The site on the GOLD domain of human SEC14-like protein 2 posed a mixed chemical problem. Its strands and loops set acidic and basic side chains close to hydrophobic ones, so an antibody Fv had to cover nonpolar surface without stranding the polar groups that it displaced from water.

The target sequence was: KQQYEHSVQISRGSSHQVEYEILFPGCVLRWQFMSDGADVGFGIFLKTKMGERQRAGEMTEVLPNQRYNSHLVPEDGTLTCSDPGIYVLRFDNTYSFIHAKKVNFTVEV

The starting Fv was: VH: EVQLVQSGAEVKKPGSSVKVSCKASGGTFRNYGFSWVRQAPGQGLEWMGGILPILGTANYAQKFQGRVTITADESTSTAYMELSSLRSEDTAVYYCARGLGLAGSFSFDSWGQGTLVTVSS VL: NFMLTQPHSVSESPGKTVTISCTRSSGSIGDLYVYWYQQRPGSAPTTVIYRDDERPSGVPDRFSGSIDSSSNSASLTISGLKTEDEADYYCQSVDLSLRPYVFGGGTKLTVL

In silico complex, binder last:
Amino acid sequence: KQQYEHSVQISRGSSHQVEYEILFPGCVLRWQFMSDGADVGFGIFLKTKMGERQRAGEMTEVLPNQRYNSHLVPEDGTLTCSDPGIYVLRFDNTYSFIHAKKVNFTVEV
Amino acid sequence: EVQLVQSGAEVKKPGSSVKVSCKASGGTFRNYGFSWVRQAPGQGLEWMGGILPILGTANYAQKFQGRVTITADESTSTAYMELSSLRSEDTAVYYCARGLGLAGSFSFDSWGQGTLVTVSS
Amino acid sequence: NFMLTQPHSVSESPGKTVTISCTRSSGSIGDLYVYWYQQRPGSAPTTVIYRDDERPSGVPDRFSGSIDSSSNSASLTISGLKTEDEADYYCQSVDLSLRPYVFGGGTKLTVL
């Protein structure tokens, strides 16, 4: 049984961003997530301005945003952080007209 | 909650070295970055360097490059800072500090009690 | 590479409001997060403001942080001053070049 550290509800047409401060290049982000009932978009970005929330298009794309069938099978992966900065894990539900999404996730370094 | 307990005060002669320890309890040692910040009497805070134990990689402020060595021992959850070629200007309280977040955060959420190092002839 | 400049000291009476500034020398204050620490005499620093304007658990709501792009500065504001607020206050940020942690010079707050 999977125990997830975090849970978020993402409204239809919305997204959720979680920031991770990475000071040391070469760190590996390890992430797992599962969504309830439907797929969810997911991508990883690097902020270009630390003191402001940024939209996906304003950040450097590190892991391309894609939709994942994380309601069927938990999604997991790793990312080696080659640059220091703030990495943003973005759960995307902007394409959904009707359904909110519940996402359970864990991030390790 | 995390507690950082540092080794005791030291009196050193110029030209010698000092090694200060910082034992972390609570939390997962390898998941956090640890830094050393010193404070001379009546002065401000000065970052010396830090380490992320999971990588074993240390980074040093340019001022201290070549004189400071920062290491970590995961088996004992202890970080170390060694400062060599001591001068009277190195008299200070040396703090260890743990970064907030998973991968060596941009700020410090826990601090040790400080270790006074006095360098006198 | 940049510096964070704070006034050396500020003072104010109990019950009043004080603001401590933290000015970035080059580059934009909006390009980084600013953190604030309180240090009472003989004690280690503790965080009072996280990421510009967030309060850690246990920090009274009379402490607040803000950013002013026009003056290129961050500010720590303490309202309803109490004598226990008498301490040194440091701002801090990150320069991701060769010096990742940058502290302001510190401000001694005296409550008279």
């Amino acid at each position: 049984k999977q125990q997830y550290e975090h849970s978020v509800q993402i409204s239809r047409g919305s997204s959720h961003q979680v920031e991770y401060e990475i000071l040391f290049p070469g760190c590996v982000l390890r992430w797992q997530f599962m969504s309830d009932g439907a797929d969810v978009g997911f991508g990883i970005f690097l902020k270009t301005k630390m003191g402001e929330r940024q939209r996906a298009g304003e950040m450097t794309e590190v892991l391309p945003n894609q939709r994942y069938n994380s309601h069927l099978v938990p999604e997991d992966g790793t990312l080696t952080c080659s640059d220091p900065g703030i990495y943003v894990l973005r759960f995307d539900n902007t394409y959904s007209f009707i359904h909110a999404k519940k996402v359970n996730f864990t991030v390790e370094v | 909650e995390v507690q950082l307990v540092q080794s005791g005060a030291e009196v050193k002669k110029p030209g010698s070295s000092v090694k200060v320890s910082c034992k972390a309890s609570g939390g997962t040692f390898r998941n956090y970055g640890f830094s050393w910040v010193r404070q001379a009497p009546g002065q401000g805070l000065e970052w010396m360097g830090g380490i992320l134990p999971i990588l074993g990689t240390a980074n040093y402020a340019q001022k201290f490059q070549g004189r400071v060595t920062i290491t970590a021992d995961e088996s004992t959850s202890t970080a170390y800072m060694e400062l060599s070629s001591l001068r009277s200007e190195d008299t200070a309280v040396y703090y260890c500090a743990r970064g907030l977040g998973l991968a060596g955060s941009f700020s410090f959420d826990s601090w040790g009690q400080g270790t006074l190092v006095t360098v006198s002839s | 590479n940049f510096m964070l400049t704070q006034p050396h000291s500020v003072s104010e009476s109990p019950g009043k409001t004080v603001t401590i500034s933290c000015t970035r020398s080059s580059g934009s204050i909006g390009d980084l997060y600013v953190y604030w620490y309180q240090q009472r005499p003989g004690s280690a620093p503790t965080t009072v403001i996280y990421r510009d304007d967030e309060r850690p658990s246990g920090v009274p709501d009379r402490f607040s942080g803000s950013i002013d792009s026009s003056s290129n500065s961050a500010s720590l504001t303490i309202s309803g001053l109490k004598t226990e607020d008498e301490a040194d206050y440091y701002c801090q940020s990150v320069d991701l070049s060769l010096r990742p942690y940058v502290f302001g010079g510190g401000t001694k707050l005296t409550v008279l």

All structures and outcomes here were computed, and the rankings reflect the predicted quality of the interface, with no experiment behind them. Numbering is sequential along each chain and follows no antibody scheme. Antibody residues are marked heavy or light.

The first mutant combined heavy Asn31Ser in CDR-H1 with heavy Ser105Gly in CDR-H3. The starting Fv, the initial reference, could not be placed reliably on the target, so neither old residue had assignable contacts. The mutant ranked better and became the reference. Heavy Ser31 only grazed target Val109, and heavy Gly105 lay at the edge of contact with target Glu21 and Leu23. Such faint contacts did not explain the gain, and neither mutation could be credited alone.

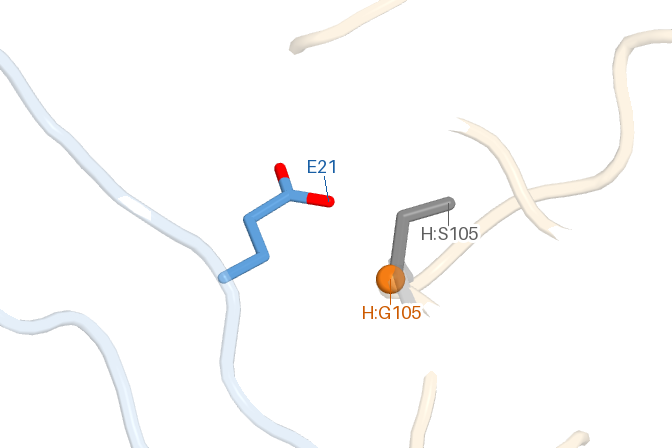
Heavy Ser105Gly beside target Glu21, with the old side chain in gray, the new residue in orange and the target in blue. In every panel, a dashed line is a polar contact in that particular model; the text counts only contacts that most of the models share.

Light Pro100Tyr replaced a CDR-L3 proline that rested against target Leu23. Predicted affinity was higher, and the mutation was carried forward. The tyrosine found no stable partner on the target, but heavy Gly105 gained a main-chain hydrogen bond with target Glu21, heavy Phe106 reached target Ile22, and heavy Ser31 settled against target Val109. Heavy Asn59 left target Phe24. The benefit was probably indirect, with a change in the light loop letting the neighboring CDR-H3 seat differently.

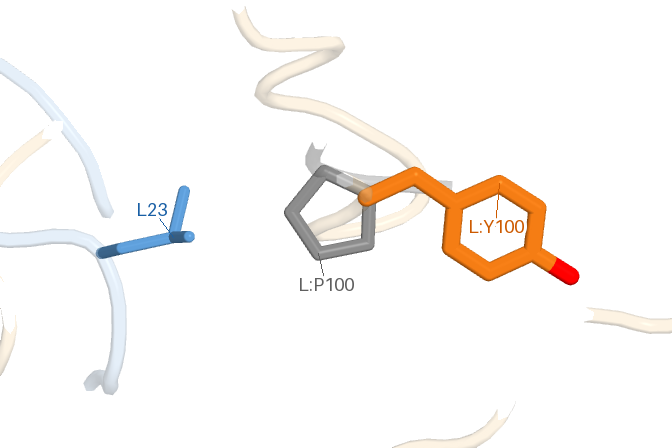
Light Pro100Tyr, shown with target Leu23.

Heavy Ser31Met was then paired with light Tyr35Arg in CDR-L1. The serine had touched target Val109, and the tyrosine had hydrogen-bonded to target Glu21. This mutant ranked far worse and was dropped. It had no dependable binding geometry from which to read new contacts. Methionine may have been too bulky, or arginine may have fitted the tyrosine's space poorly despite a charge suited to glutamate, but the two effects could not be separated.

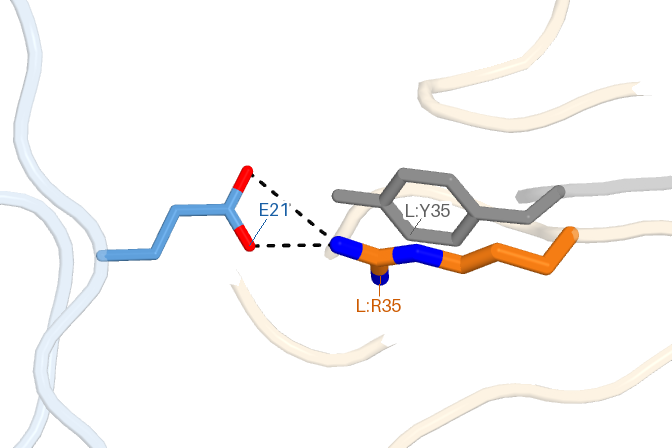
Light Tyr35Arg, shown with target Glu21.

Heavy Phe106Ser removed a CDR-H3 ring that lay against target Glu21, Ile22, Leu23, Gly85 and Ile86, at a position whose backbone also hydrogen-bonded to that glutamate. The change was computed to be strongly unfavorable, and the reference stood. The Fv could no longer be positioned with confidence. The ring had probably served as an anchor, covering a largely nonpolar patch that a short hydroxyl side chain could not fill.

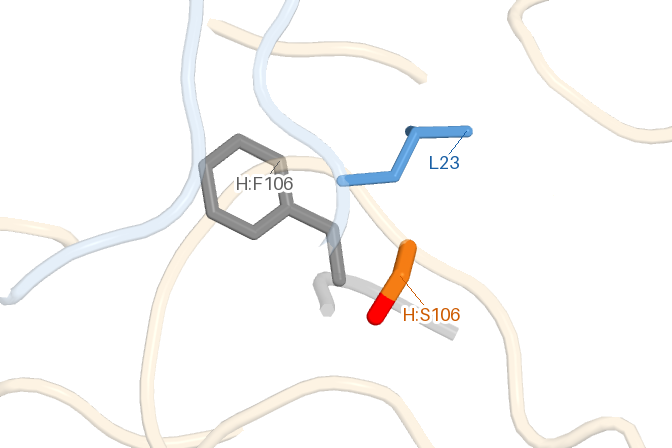
Heavy Phe106Ser near target Leu23, with the old binder superimposed on the new pose.

In the same loop, heavy Leu102Val shortened a side chain that contacted target Glu108 and Val109. The mutant was predicted to bind more weakly and was set aside. Valine kept only the contact with target Val109, which heavy Ala103 now shared. Heavy Ser31 lost that contact, heavy Gly105 lost its main-chain bond, and light Arg51 no longer lay against target Glu19. A shorter side chain branching next to the backbone seemed to have both reduced the loop's reach and shifted it.

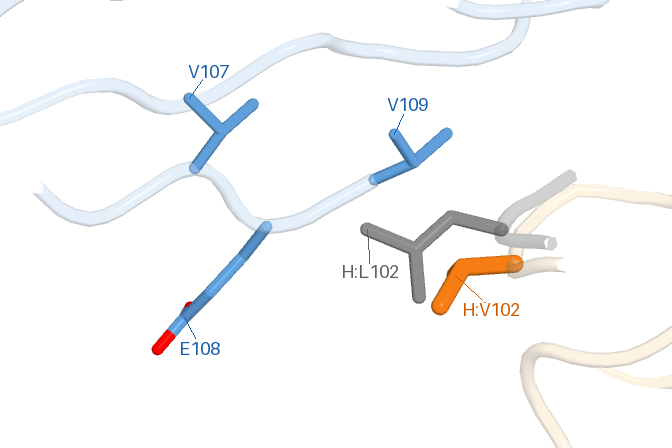
Heavy Leu102Val with target Val107, Glu108 and Val109.

The next mutant carried heavy Thr57Val in CDR-H2 and light Arg51His in CDR-L2. The threonine had only brushed target Phe24, whereas the arginine had formed salt bridges with target Glu19 and Glu21. Predicted affinity was about the same, and neither mutation was kept. Valine remained marginal, histidine hydrogen-bonded to target Glu21, and light Leu32 replaced light Leu96 against target Met50. Unless the mutations offset each other, the salt bridges were worth less than they looked, perhaps because pairing charges also costs them hydration.

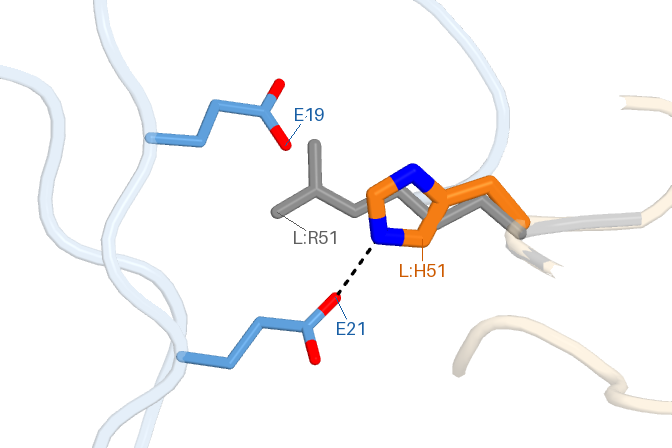
Light Arg51His with target Glu19 and Glu21.

Heavy Ala103Gly deleted a CDR-H3 methyl group that touched target Ile22 and Cys27. The mutant was predicted to bind more tightly and became the reference. Glycine formed main-chain hydrogen bonds with target Leu23 and Phe24, and heavy Ser31 gained a bond to the backbone of target Val109, although heavy Phe106 lost touch with target Ile22. Glycine allows close approach and unusual backbone angles, and either could have made this exchange of packing for hydrogen bonds worthwhile.

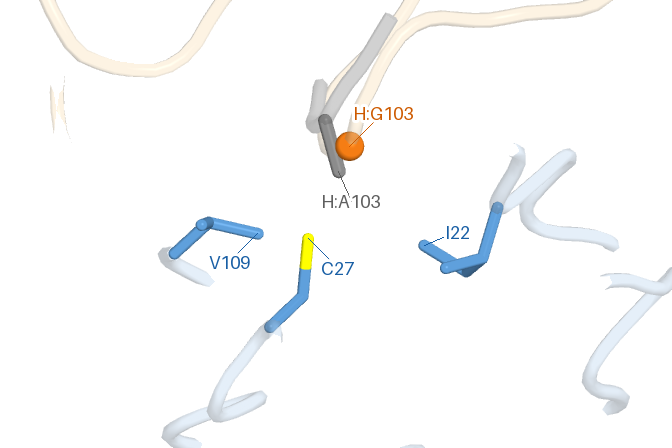
Heavy Ala103Gly among target Ile22, Cys27 and Val109.

Heavy Gly103Thr put a branched, polar side chain on the residue now paired with the backbone of target Leu23 and Phe24. It ranked worse, so glycine stayed. Threonine bonded instead to the backbone of target Glu21 and touched target Ile22, Cys27 and Val109. Around target Phe24, heavy Trp47 and Asn59 took over from heavy Leu52. The added contacts apparently did not repay the loss of glycine's main-chain pairing.

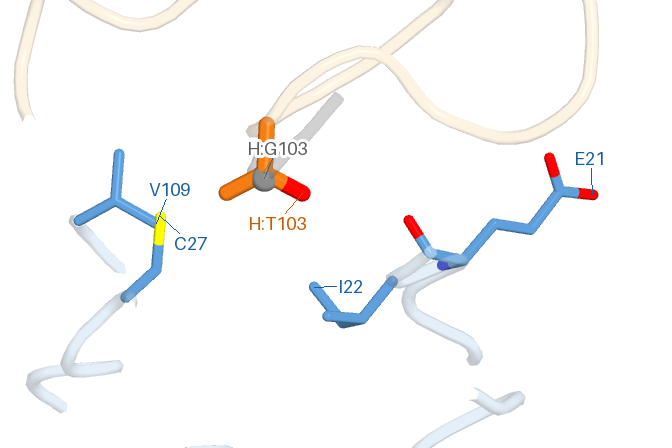
Heavy Gly103Thr with target Glu21, Ile22, Cys27 and Val109.

Light Arg51Lys kept the positive charge of the residue that bridged target Glu19 and Glu21. The ranking hardly moved, and the reference was retained. Lysine held only the salt bridge to target Glu19, while light Tyr33 gained a bond to the backbone of target Met50. Together with the histidine mutant, this suggested that a polar contact to either glutamate could suffice.

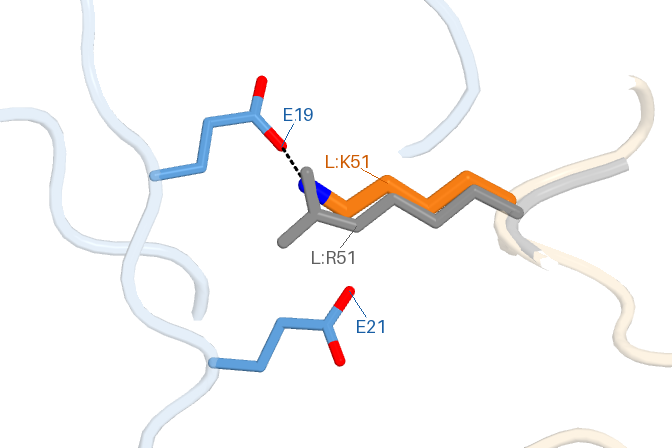
Light Arg51Lys with target Glu19 and Glu21.

Heavy Gly103Ser placed a small, unbranched side chain where glycine bonded to target Leu23 and Phe24. Predicted affinity was lower, and the mutant was discarded. Like threonine, serine bonded to the backbone of target Glu21 and touched target Val109 without keeping glycine's pairing. Heavy Ile54 and Leu55 also lost their respective contacts with target Val109 and Cys27. With alanine, threonine and serine all behind glycine, even a small side chain seemed to obstruct the preferred backbone arrangement.

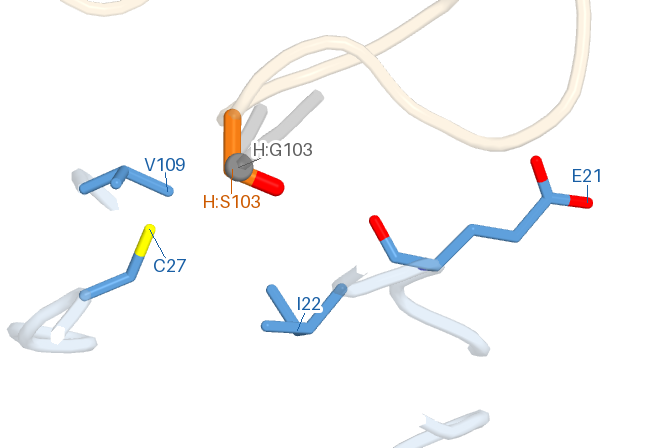
Heavy Gly103Ser with target Glu21, Ile22, Cys27 and Val109.

Two residues along, heavy Gly105Asn altered a glycine whose main chain bonded to that of target Glu21. The mutation was computed to be roughly neutral and was not adopted. Asparagine preserved the bond and reached target Phe24. New main-chain bonds joined heavy Gly103 to target Glu21 and light Asp31 to target Met50, but contacts were lost around target Glu108 and Val109. This position appeared to have room for a side chain, with gains and losses about cancelling.

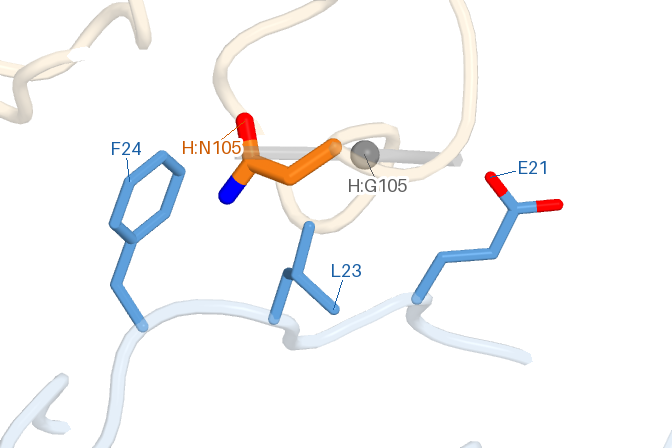
Heavy Gly105Asn beside target Glu21, Leu23 and Phe24.

Light Asp31Arg reversed a CDR-L1 charge that lay just within reach of target Lys49 and Met50. The mutant ranked worse and was not kept. Arginine only skimmed target Met50, where light Leu32 replaced light Leu96, and heavy Gly103 lost its bond to target Phe24. The direct contacts explained little, though an acid may have suited the nearby target lysine better than another positive charge did.

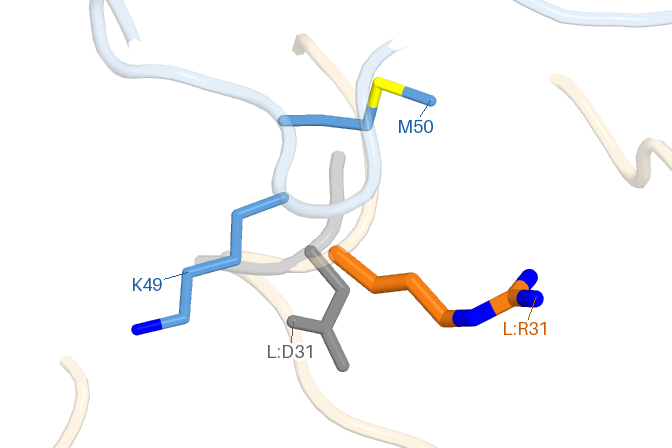
Light Asp31Arg near target Lys49 and Met50.

Light Tyr33Lys replaced a CDR-L1 tyrosine that hydrogen-bonded to target Glu19 and Lys47 and leaned on target Gly51 and Ile86. Predicted affinity was essentially unchanged, and the tyrosine stayed. Lysine came close to the like charge of target Lys47, but it bonded to the backbone of target Met50 and lay along that residue and target Ile86. Light Val94 also reached target Leu23. These contacts may have offset the repulsion and the hydrogen bonds lost by heavy Ser31 and Gly103.

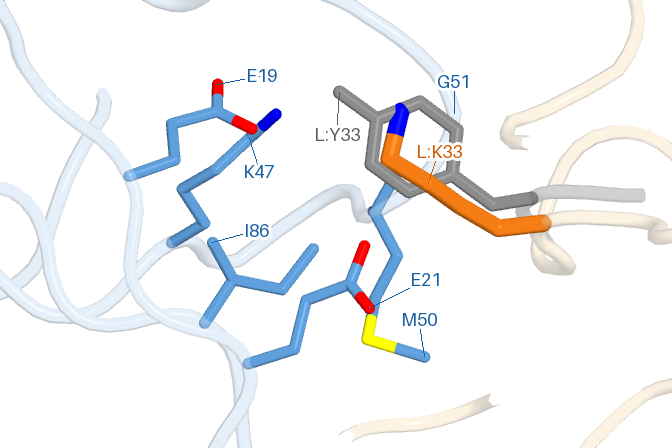
Light Tyr33Lys with target Glu19, Glu21, Lys47, Met50, Gly51 and Ile86.

Heavy Phe106Ser recurred, now in the reference containing heavy Gly103, where the ring contacted target Glu21, Leu23, Met50, Gly85 and Ile86. The mutant was predicted to bind far more weakly and was rejected. This time a pose could be read: serine kept the backbone bond to target Glu21 and added a side-chain bond to it, but the ring's packing was gone, as were contacts around target Glu108 and Val109. Hydrogen bonding apparently could not replace the buried nonpolar surface.

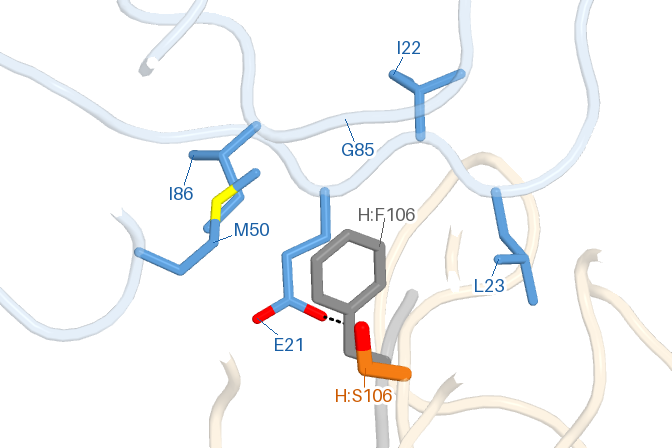
Heavy Phe106Ser with target Glu21, Ile22, Leu23, Met50, Gly85 and Ile86.

Heavy Leu52Phe enlarged a CDR-H2 residue that sat against target Phe24. The change was computed to be unfavorable, and leucine was retained. Phenylalanine kept that contact and reached target Cys27, but heavy Leu55 lost the cysteine, while heavy Ile54 lost its packing and heavy Ser31 its hydrogen bond at target Val109. The ring probably displaced its neighbors, at a cost that new contacts from light Tyr33 did not cover.

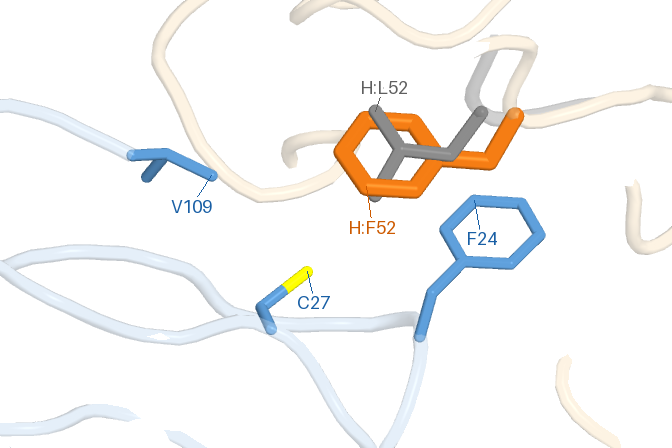
Heavy Leu52Phe with target Phe24, Cys27 and Val109.

The best design overall was the reference established by heavy Ala103Gly, which also carried heavy Asn31Ser, heavy Ser105Gly and light Pro100Tyr. It ranked far better than the start, although its predicted interface was only moderately confident.

Its sequence was: VH: EVQLVQSGAEVKKPGSSVKVSCKASGGTFRSYGFSWVRQAPGQGLEWMGGILPILGTANYAQKFQGRVTITADESTSTAYMELSSLRSEDTAVYYCARGLGLGGGFSFDSWGQGTLVTVSS VL: NFMLTQPHSVSESPGKTVTISCTRSSGSIGDLYVYWYQQRPGSAPTTVIYRDDERPSGVPDRFSGSIDSSSNSASLTISGLKTEDEADYYCQSVDLSLRYYVFGGGTKLTVL

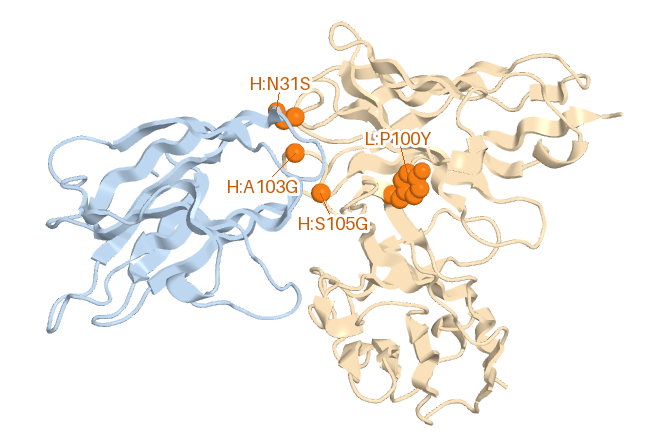
The whole final complex, with the target in pale blue, the binder in pale orange and the side chains that differ from the start as orange spheres.

The predictions favored a CDR-H3 that paired its backbone with target Glu21, Leu23 and Phe24, flanked by hydrophobic side chains. That meant glycine at heavy 103, the ring of heavy Phe106 among target Leu23, Met50 and Ile86, and the reach of heavy Leu102 toward target Val107 to Val109. Aliphatic heavy Leu52, Ile54 and Leu55 covered the adjoining surface, and tyrosine was preferred to proline at light 100, apparently indirectly.

Light Tyr33, Tyr35 and Arg51 supplied polar partners for the target's glutamates, with some latitude at light 33 and 51, as there was at heavy 105. The predictions argued against serine at heavy 106 above all, and against combining heavy Met31 with light Arg35. They also disfavored a side chain at heavy 103, a shorter one at heavy 102, a bulkier one at heavy 52 and a positive one at light 31.